Redesigning a minibinder against a Nocardia S-adenosyl methyltransferase

The target is an S-adenosyl methyltransferase from Nocardia: MCGMTDDVALDVNQPSKARIYDYFLGGKDNYPSDRAAAAQVEKAFPNIRRAARENRNFMVKATKFLAGERGIRRFLDLGTGIPTAPNLHQVVHEIQPESRIVYVDNDPVVLAHAQAFGSLDGTAEGLVDFLNIDLTDIDRLIESEEFRNLLDEPVAVSCFGILHFFPDPVPYTIVDKIMAAVPSGSYLSITHATPDLNPALAEVGEVYRSNKMDAFPRTHAEISHFFRDLELIEPGVVVSRVWPTPDETPAGEVGNAKTAAELDAEIAFFCGMARKP

The starting design is a 94-residue minibinder: SEEEEIFKEDDEDYEIFKKAYNRKGMKKLYKRLVEAFKKKNREEVYEVVDEMIEEAYKFFKKQGFSDDEVNDLMNKFFKKVIKRAKKEVREEKR

The two are predicted to dock like this:
């Protein structure tokens, strides 16, 4: 039985953060291991699928604001995940069709699928790049040709639901180095899980860590610290439903009685956007 | 050759990519990918890419590369394969 001593398990049996997120959005680019981990998360925080959709809603709102009102034509998306329509580049290209987008993720499964799906959707050649880079080695990103090609104009940098997967001080180092490398007039947008809106997020963090995935939800103050050297866009670091202005509440004639606190607890993340002076 | 059209012979990774491509049904998966692109069949693209990932990943791991090296090789391999498959679809539409 000599051939039996090389007992290597497939890495696709290790759940990944991006594939779990895809599952919560109703996508199909996930494996049984991702779905099993997702079920544990869902038990700890039953509203996780709504939170995932609200994170996507913020991506759309932020992207429209940046591409439209602020005229941004260079986008860097960190921790991209598997594409689920509408994708960031699709939102951008409806407004600014010649914009360049760089997507970064260190999961080769995610990137292979993203590249294949990008080919299906008629994405313009040369405007969208996918980089396989581990953000803990942020200098590799900064030194890449694809990143440097964004720097001819202000860059919108997005970190949607990714920074809470790094222990201190790593996510601050990532953001600080990227924002130091981009031009004045560039933007930083963040969404970040928080126990301040819902204490269940501490349990969610423990579930991720029990599945060998680092996860560190942060307080409002800790999340605000990412923007400390930047000019926050009103209303600052807030829940997504009030950014940039409160969504019109569908005051239900059918008795929607949820308080703001109850709605915020279902979302369980803060968002923010800031300009580099 | 087909390998030379997908992977440039002067690429430092050419020989390892050639071996991966010639592994256990990978060529058949490539042809399925091209057909799936032609039909814009998202479900078939997902299934084919998933199978290609599994086979390429197992191969690169067995070669003794570090996790970082495998990730890099996987990204480069699929970038070249998908780029070529897209080009083949364009050429056949004429």
């Amino acid at each position: 039985m000599c051939g039996m001593t090389d007992d290597v398990a497939l890495d696709v049996n290790q759940p990944s953060k991006a594939r779990i997120y895809d599952y919560f959005l109703g996508g199909k680019d996930n494996y049984p291991s991702d779905r099993a981990a997702a079920a544990q998360v869902e038990k700890a925080f039953p509203n996780i699928r709504r939170a995932a959709r609200e994170n996507r809603n913020f991506m759309v709102k932020a992207t429209k604001f940046l591409a439209g009102e602020r005229g941004i034509r260079r986008f860097l998306d960190l921790g991209t995940g598997i594409p689920t329509a509408p994708n960031l580049h699709q939102v951008v290209h409806e407004i600014q069709p010649e914009s360049r987008i760089v997507y970064v993720d260190n999961d080769p499964v995610v990137l292979a699928h993203a590249q294949a799906f990008g080919s299906l959707d008629g994405t313009a050649e040369g405007l969208v790049d996918f980089l396989n880079i581990d953000l803990t080695d942020i200098d590799r990103l900064i030194e890449s040709e694809e990143f440097r090609n964004l720097l001819d104009e202000p860059v919108a940098v997005s970190c949607f639901g990714i920074l809470h997967f790094f222990p201190d001080p790593v996510p601050y180092t990532i953001v600080d180095k990227i924002m130091a490398a981009v031009p004045s007039g560039s933007y930083l947008s963040i969404t970040h899980a928080t126990p301040d809106l819902n204490p269940a997020l501490a349990e969610v963090g423990e579930v991720y860590r029990s599945n060998k995935m680092d996860a560190f939800p942060r307080t409002h103050a800790e999340i605000s610290h990412f923007f400390r050297d930047l000019e926050l866009i009103e209303p600052g670091v807030v829940v997504s439903r009030v950014w940039p202005t409160p969504d019109e509440t569908p005051a239900g004639e059918v008795g929607n009685a949820k308080t703001a606190a109850e709605l915020d607890a279902e979302i369980a993340f803060f968002c923010g956007m800031a300009r580099k002076p | 050759s087909e390998e030379e059209e997908i992977f440039k012979e002067d690429d430092e990774d050419y020989e390892i990519f050639k071996k991966a491509y010639n592994r256990k049904g990978m060529k058949k998966l490539y042809k399925r990918l091209v057909e799936a692109f032609k039909k814009k069949n998202r479900e078939e693209v997902y299934e084919v890419v998933d199978e290609m990932i599994e086979e390429a990943y197992k191969f690169f791991k067995k070669q003794g590369f570090s996790d970082d090296e495998v990730n890099d090789l996987m990204n480069k391999f699929f970038k070249k394969v998908i780029k070529r498959a897209k080009k083949e679809v364009r050429e056949e539409k004429r």

The site centres on a helical stretch of the target from Pro108 to Leu120. Small Ala112 and Ala116 form its middle, with Pro108 and Val109 toward one end and Phe117 and Leu120 toward the other. Around this largely nonpolar patch lie the target's more polar Asp29, Tyr31, Glu125, Asn132 and Arg140. The binder covers it with helices 4 and 5, helped by helix 3. All the structures and binding effects here come from computation, not measurement.

1. R42L/V49G changes two residues of binder helix 4: Arg42, which lies against target Phe117 and Leu120, and Val49, which rests on target Ala112 and His113. The pair is a large predicted loss for binding, and the variant cannot be placed reliably on the target. Glycine probably leaves a hole and weakens the helix, though Leu42 may share the blame.

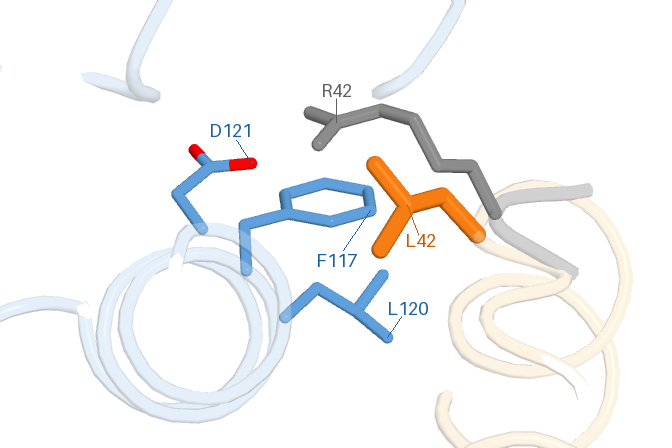
R42L overlaid on the earlier design's pose near target Phe117, Leu120 and Asp121, with the old side chain gray, the new one orange and target residues blue. Only one of the repeated predictions is pictured each time, with dashes for its possible hydrogen bonds; the text follows the consensus of the predictions, so the two can differ.

2. R42M/F78M replaces binder Arg42 again, along with Phe78, which reaches from helix 5 to target Ala112. Provided both changes are present, the binder's hold is expected to loosen. No dependable binding geometry emerges. Methionine supplies neither arginine's charge nor phenylalanine's rigid shape, and either could matter.

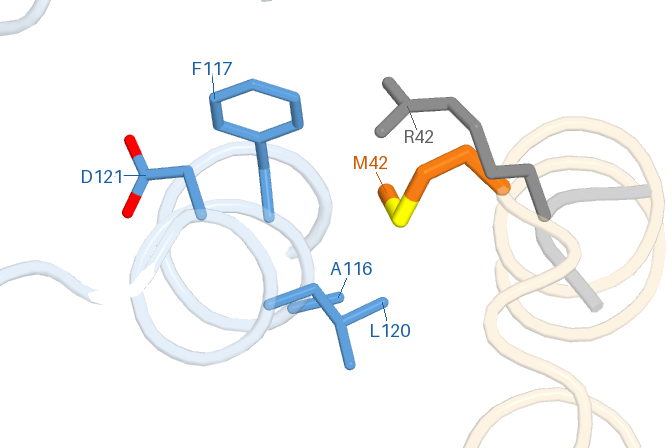
R42M beside target Ala116, Phe117, Leu120 and Asp121.

3. M74I/F78N alters binder Met74 and Phe78, which touch target Pro108 and Ala112 respectively. When introduced into this binder, the pair severely impairs predicted binding, leaving its position uncertain. A polar amide is probably costly to bury against alanine, and branched isoleucine may fit less well than methionine.

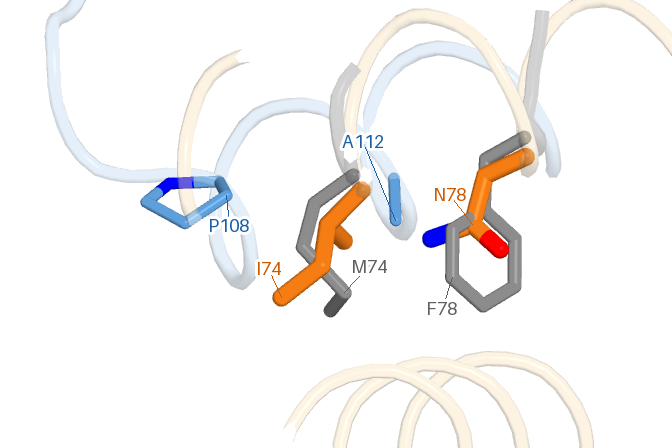
M74I/F78N overlaid on the earlier design's pose, with target Pro108 and Ala112.

4. F37G/N71R changes binder Phe37, which covers target Ala116, Ser119 and Leu120, and binder Asn71, which touches target Pro108 and hydrogen-bonds through its backbone to Asn132. This is a heavy loss for computed binding, with no trustworthy model of the complex. Stripping the ring from helix 3 is a plausible cause, but the arginine's effect cannot be separated.

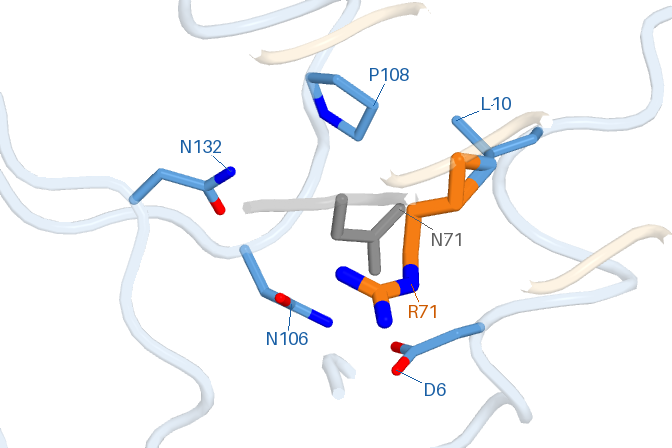
N71R among target Asp6, Leu10, Asn106, Pro108 and Asn132.

5. K83R swaps a lysine on binder helix 5 that makes no lasting contact with the target. With it present, the binder's modelled grip stays about the same. Arginine finds no steady partner either and preserves the charge, which probably explains the indifference. The starting design remains the best design so far.

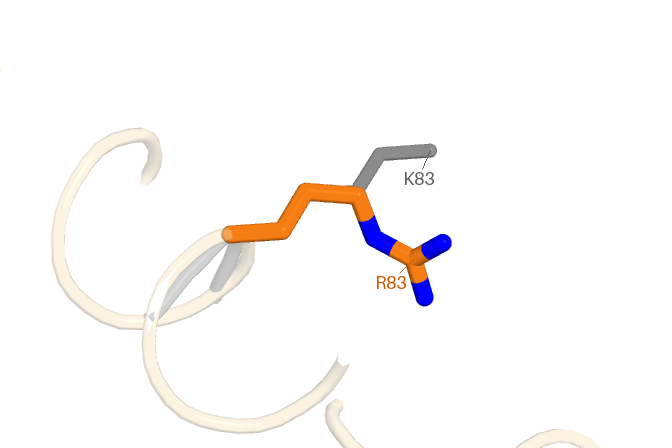
K83R, with no target residue near enough to be drawn.

6. F37L/V45F shrinks binder Phe37, over target Ala116, Ser119 and Leu120, and enlarges binder Val45, against target Phe117 and Leu120. Together the changes greatly impair predicted binding, and no convincing arrangement is found. A ring at 45 may crowd this corner without making up for the one removed at 37.

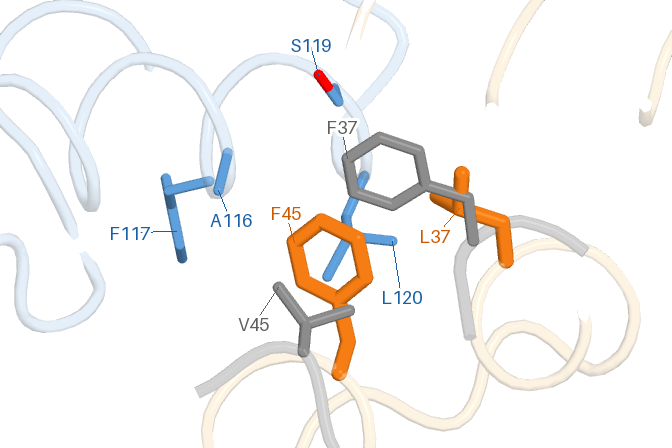
F37L/V45F beside target Ala116, Phe117, Ser119 and Leu120.

7. F37H/K86Y changes the same binder phenylalanine and Lys86, both of which touch target Ser119. The pair is a predicted loss for binding, and the variant's placement is unclear. Histidine may be too polar for the surface around target Leu120, or tyrosine too bulky for its spot.

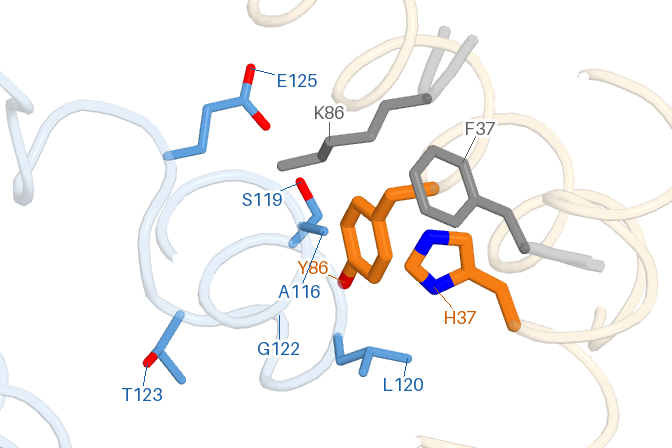
F37H/K86Y with target Ala116, Ser119, Leu120, Thr123 and Glu125.

8. I53L/F78I alters binder Ile53, on target Val109 and Ala112, and binder Phe78, also on Ala112. With both in place, the hold is predicted to loosen, and the new contacts cannot be read reliably. Both positions stay hydrophobic, so the likely problem is shape or size.

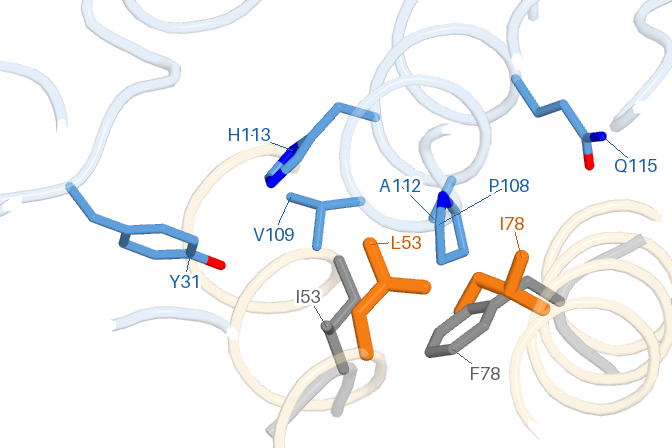
I53L/F78I overlaid on the earlier design's pose, near target Val109, Ala112, His113 and Gln115.

9. N71Y/D72E changes binder Asn71, next to target Pro108 and Asn132, and binder Asp72, which grazes target Arg140. Introducing the pair impairs computed binding and gives no well-defined complex. Tyrosine may be too large beside the proline, although the longer acid could contribute.

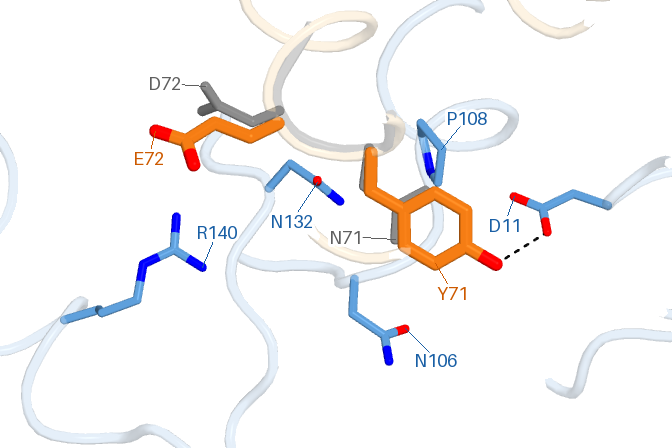
N71Y/D72E near target Pro108, Asn132 and Arg140.

10. D72Q/N75V replaces binder Asp72, at the edge of target Arg140, and binder Asn75, against target Asn132. The pair is a predicted gain for binding and becomes the best design so far. Gln72 hydrogen-bonds to both backbone and side chain of target Asn132, while Val75 meets target Pro108, Leu111 and Asn132. Elsewhere, binder Asp68 gains a salt bridge to target Arg140, and binder Lys86 a hydrogen bond to the backbone of target Thr123. Better polar pairing and added nonpolar packing may both help.

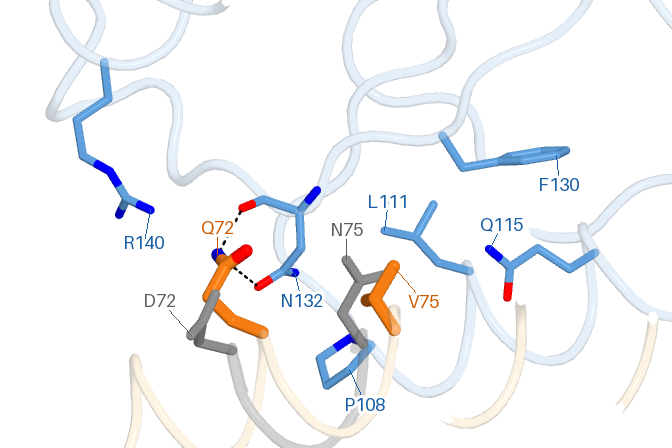
D72Q/N75V with target Pro108, Leu111, Asn132 and Arg140.

11. V75Q/F78M changes the binder's new Val75, on target Pro108, Leu111 and Asn132, and its Phe78, on target Ala112. Provided both are present, the modelled hold loosens. Gln75 keeps only Asn132, Met78 just brushes Ala112, and binder Gln72 loses a hydrogen bond to Asn132. A new contact between binder Lys79 and target Gln115 apparently cannot offset the thinner packing.

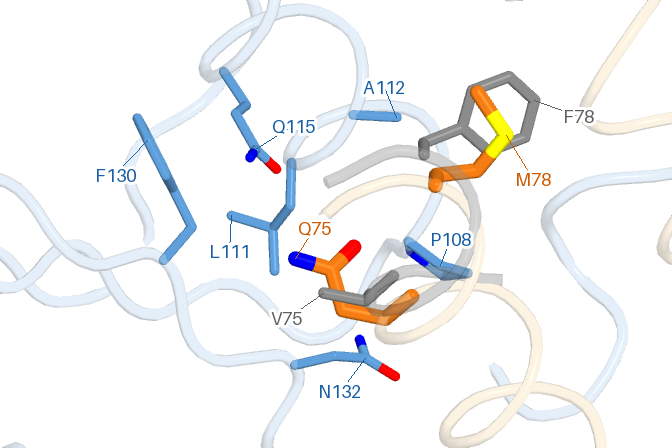
V75Q/F78M with target Pro108, Leu111, Ala112, Gln115 and Asn132.

12. V45T changes binder Val45, which in the best design so far touches target Leu120. When introduced, it improves predicted binding, and it is carried forward. Thr45 contacts both Phe117 and Leu120 of the target. Threonine retains valine's small branched shape and may sit slightly differently; no hydrogen bond to the target appears, so the hydroxyl's role is unexplained.

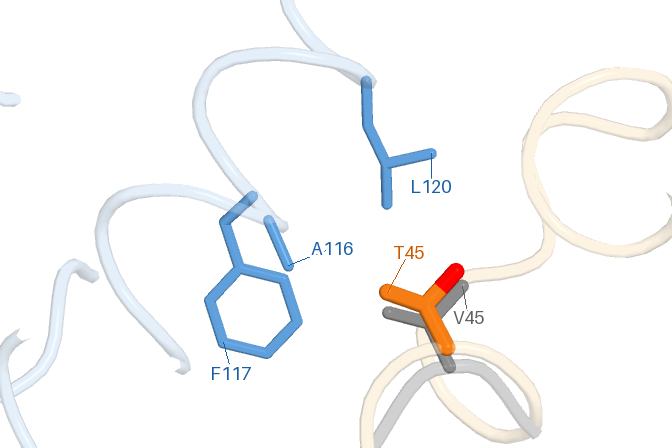
V45T beside target Ala116, Phe117 and Leu120.

13. I82F/K83R alters binder Ile82, on target Gln115 and Ala116, and binder Lys83, which by now forms a salt bridge with target Glu125. This is a gain for computed binding, and both changes are kept. Phe82 extends its reach to target Ala112 and Arg83 retains the bridge, although binder Thr45 and Val49 lose target Leu120 and Ala112 respectively. The ring covering the alanines is the likelier cause, but K83R was neutral only in a design without that bridge, so it may contribute here.

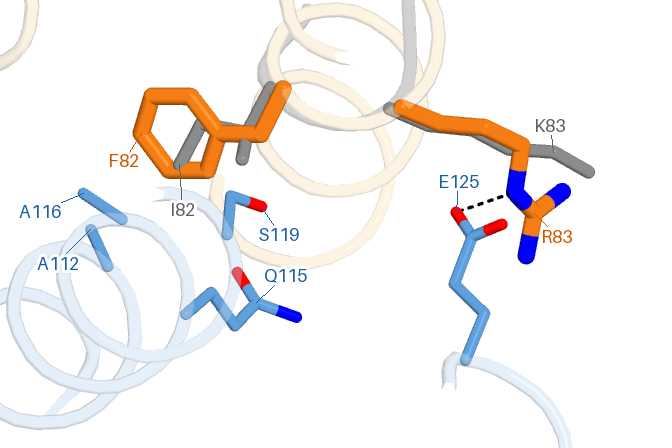
I82F/K83R with target Ala112, Gln115, Ala116, Ser119 and Glu125.

14. Y46S removes a binder ring that lies against target Asp29, His113 and Phe117. With this change, the hold is expected to stay much the same, and it is not adopted. Ser46 still touches Phe117 and hydrogen-bonds to Asp29, while both it and binder Ile53 lose His113. The new bond may compensate for the lost packing.

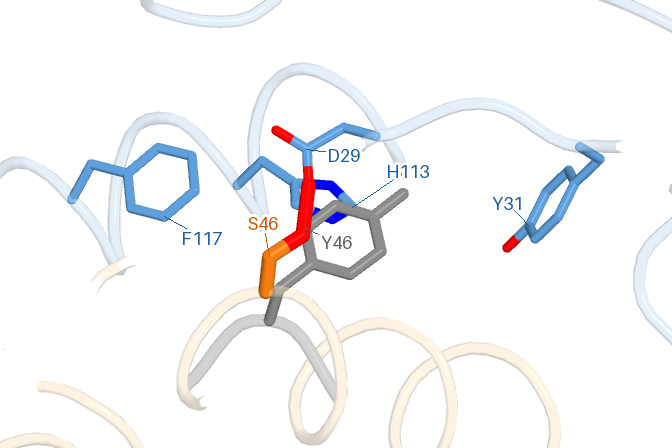
Y46S among target Asp29, Tyr31, His113 and Phe117.

15. V75L lengthens binder Val75, currently against target Pro108 and Asn132. Introduced alone, it has essentially no effect on predicted binding, so valine stays. Leu75 instead touches target Leu111, Phe130 and Leu131, seemingly trading one set of contacts for another of similar worth.

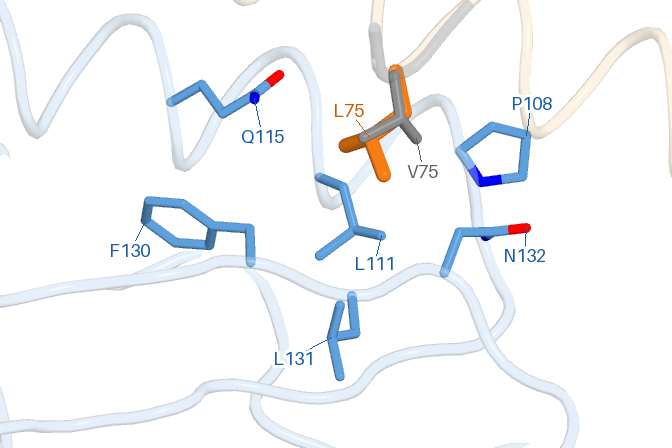
V75L with target Pro108, Leu111, Phe130, Leu131 and Asn132.

16. K40W/D50Y changes Lys40, in a binder loop that skims target Leu120, and binder Asp50, which hydrogen-bonds to target Tyr31 and touches His113. The pair is a large loss for modelled binding, with no reliable docking. Losing the aspartate's hydrogen bond could be responsible, as could the bulk of either aromatic.

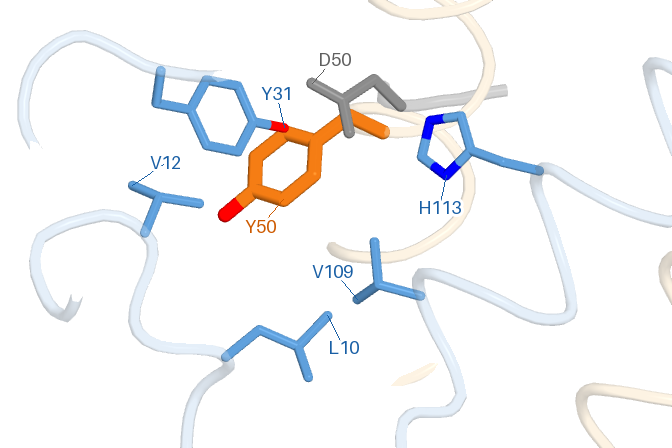
D50Y near target Leu10, Val12, Tyr31, Val109 and His113.

17. V75L/F78L changes binder Val75, on target Pro108 and Asn132, together with binder Phe78, on target Ala112. Provided both are present, the hold is predicted to tighten, and the pair is kept. Leu75 now spans target Pro108, Leu111, Ala112 and Asn132, and its backbone hydrogen-bonds to Gln115, while Leu78 only grazes Ala112 and Gln115. Binder Phe37, Val49 and Met74 pick up target Leu120, Ala116 and Pro108 respectively, though binder Phe82 loses target Ala112 and Lys86 its bond to Thr123. Since V75L alone is neutral, F78L makes the difference in this setting, perhaps by leaving room for its neighbours to settle.

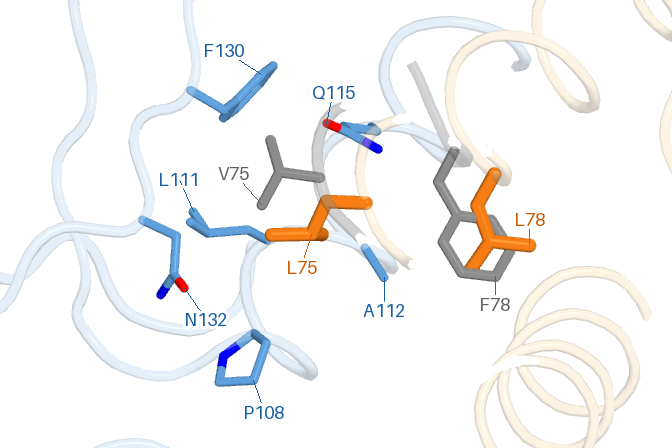
V75L/F78L with target Pro108, Leu111, Ala112, Gln115 and Asn132.

The best design overall is variant 17, which carries V45T/D72Q/N75L/F78L/I82F/K83R. It is predicted to bind far better than the start, and its interface is modelled with confidence.

Its sequence is: SEEEEIFKEDDEDYEIFKKAYNRKGMKKLYKRLVEAFKKKNREETYEVVDEMIEEAYKFFKKQGFSDDEVNQLMLKFLKKVFRRAKKEVREEKR

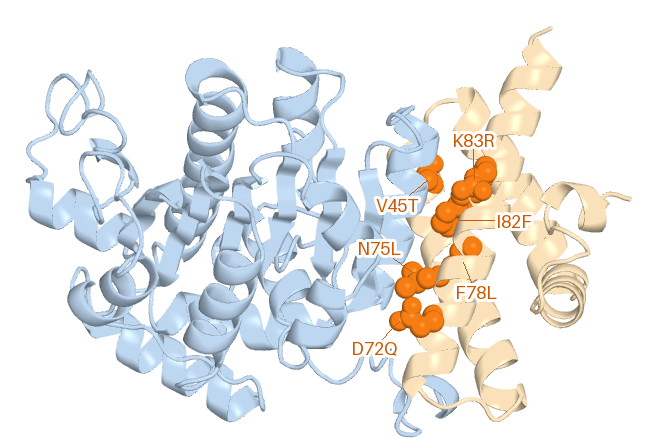
The final complex, with the target pale blue, the binder pale orange and the side chains that differ from the start as orange spheres.

For this target, the predictions favor closely fitted hydrophobic cover over the stretch from Pro108 to Leu120. Binder Val49, Ile53 and Phe82 cover the middle, Met74 and Leu75 the Pro108 end, and Phe37, Arg42 and a small branched Thr45 the end bearing Phe117 and Leu120. Neighbours are best chosen together: leucine at binder position 75 improves on valine when 78 is also leucine, but not beside Phe78. Binder position 46 is more forgiving, accepting tyrosine or serine.

Around the edge, the predictions favor matched polar partners: binder Gln72 with target Asn132, Asp50 with target Tyr31, Asp68 with target Arg140, and a positive side chain at 83 with target Glu125. In the binder they argue against glycine at 37 or 49, other replacements of Phe37 or Arg42, polar amides at 75 or 78, and bulky residues at 45, 50 or 71. Those cautions all come from paired changes, so none is established for a single position.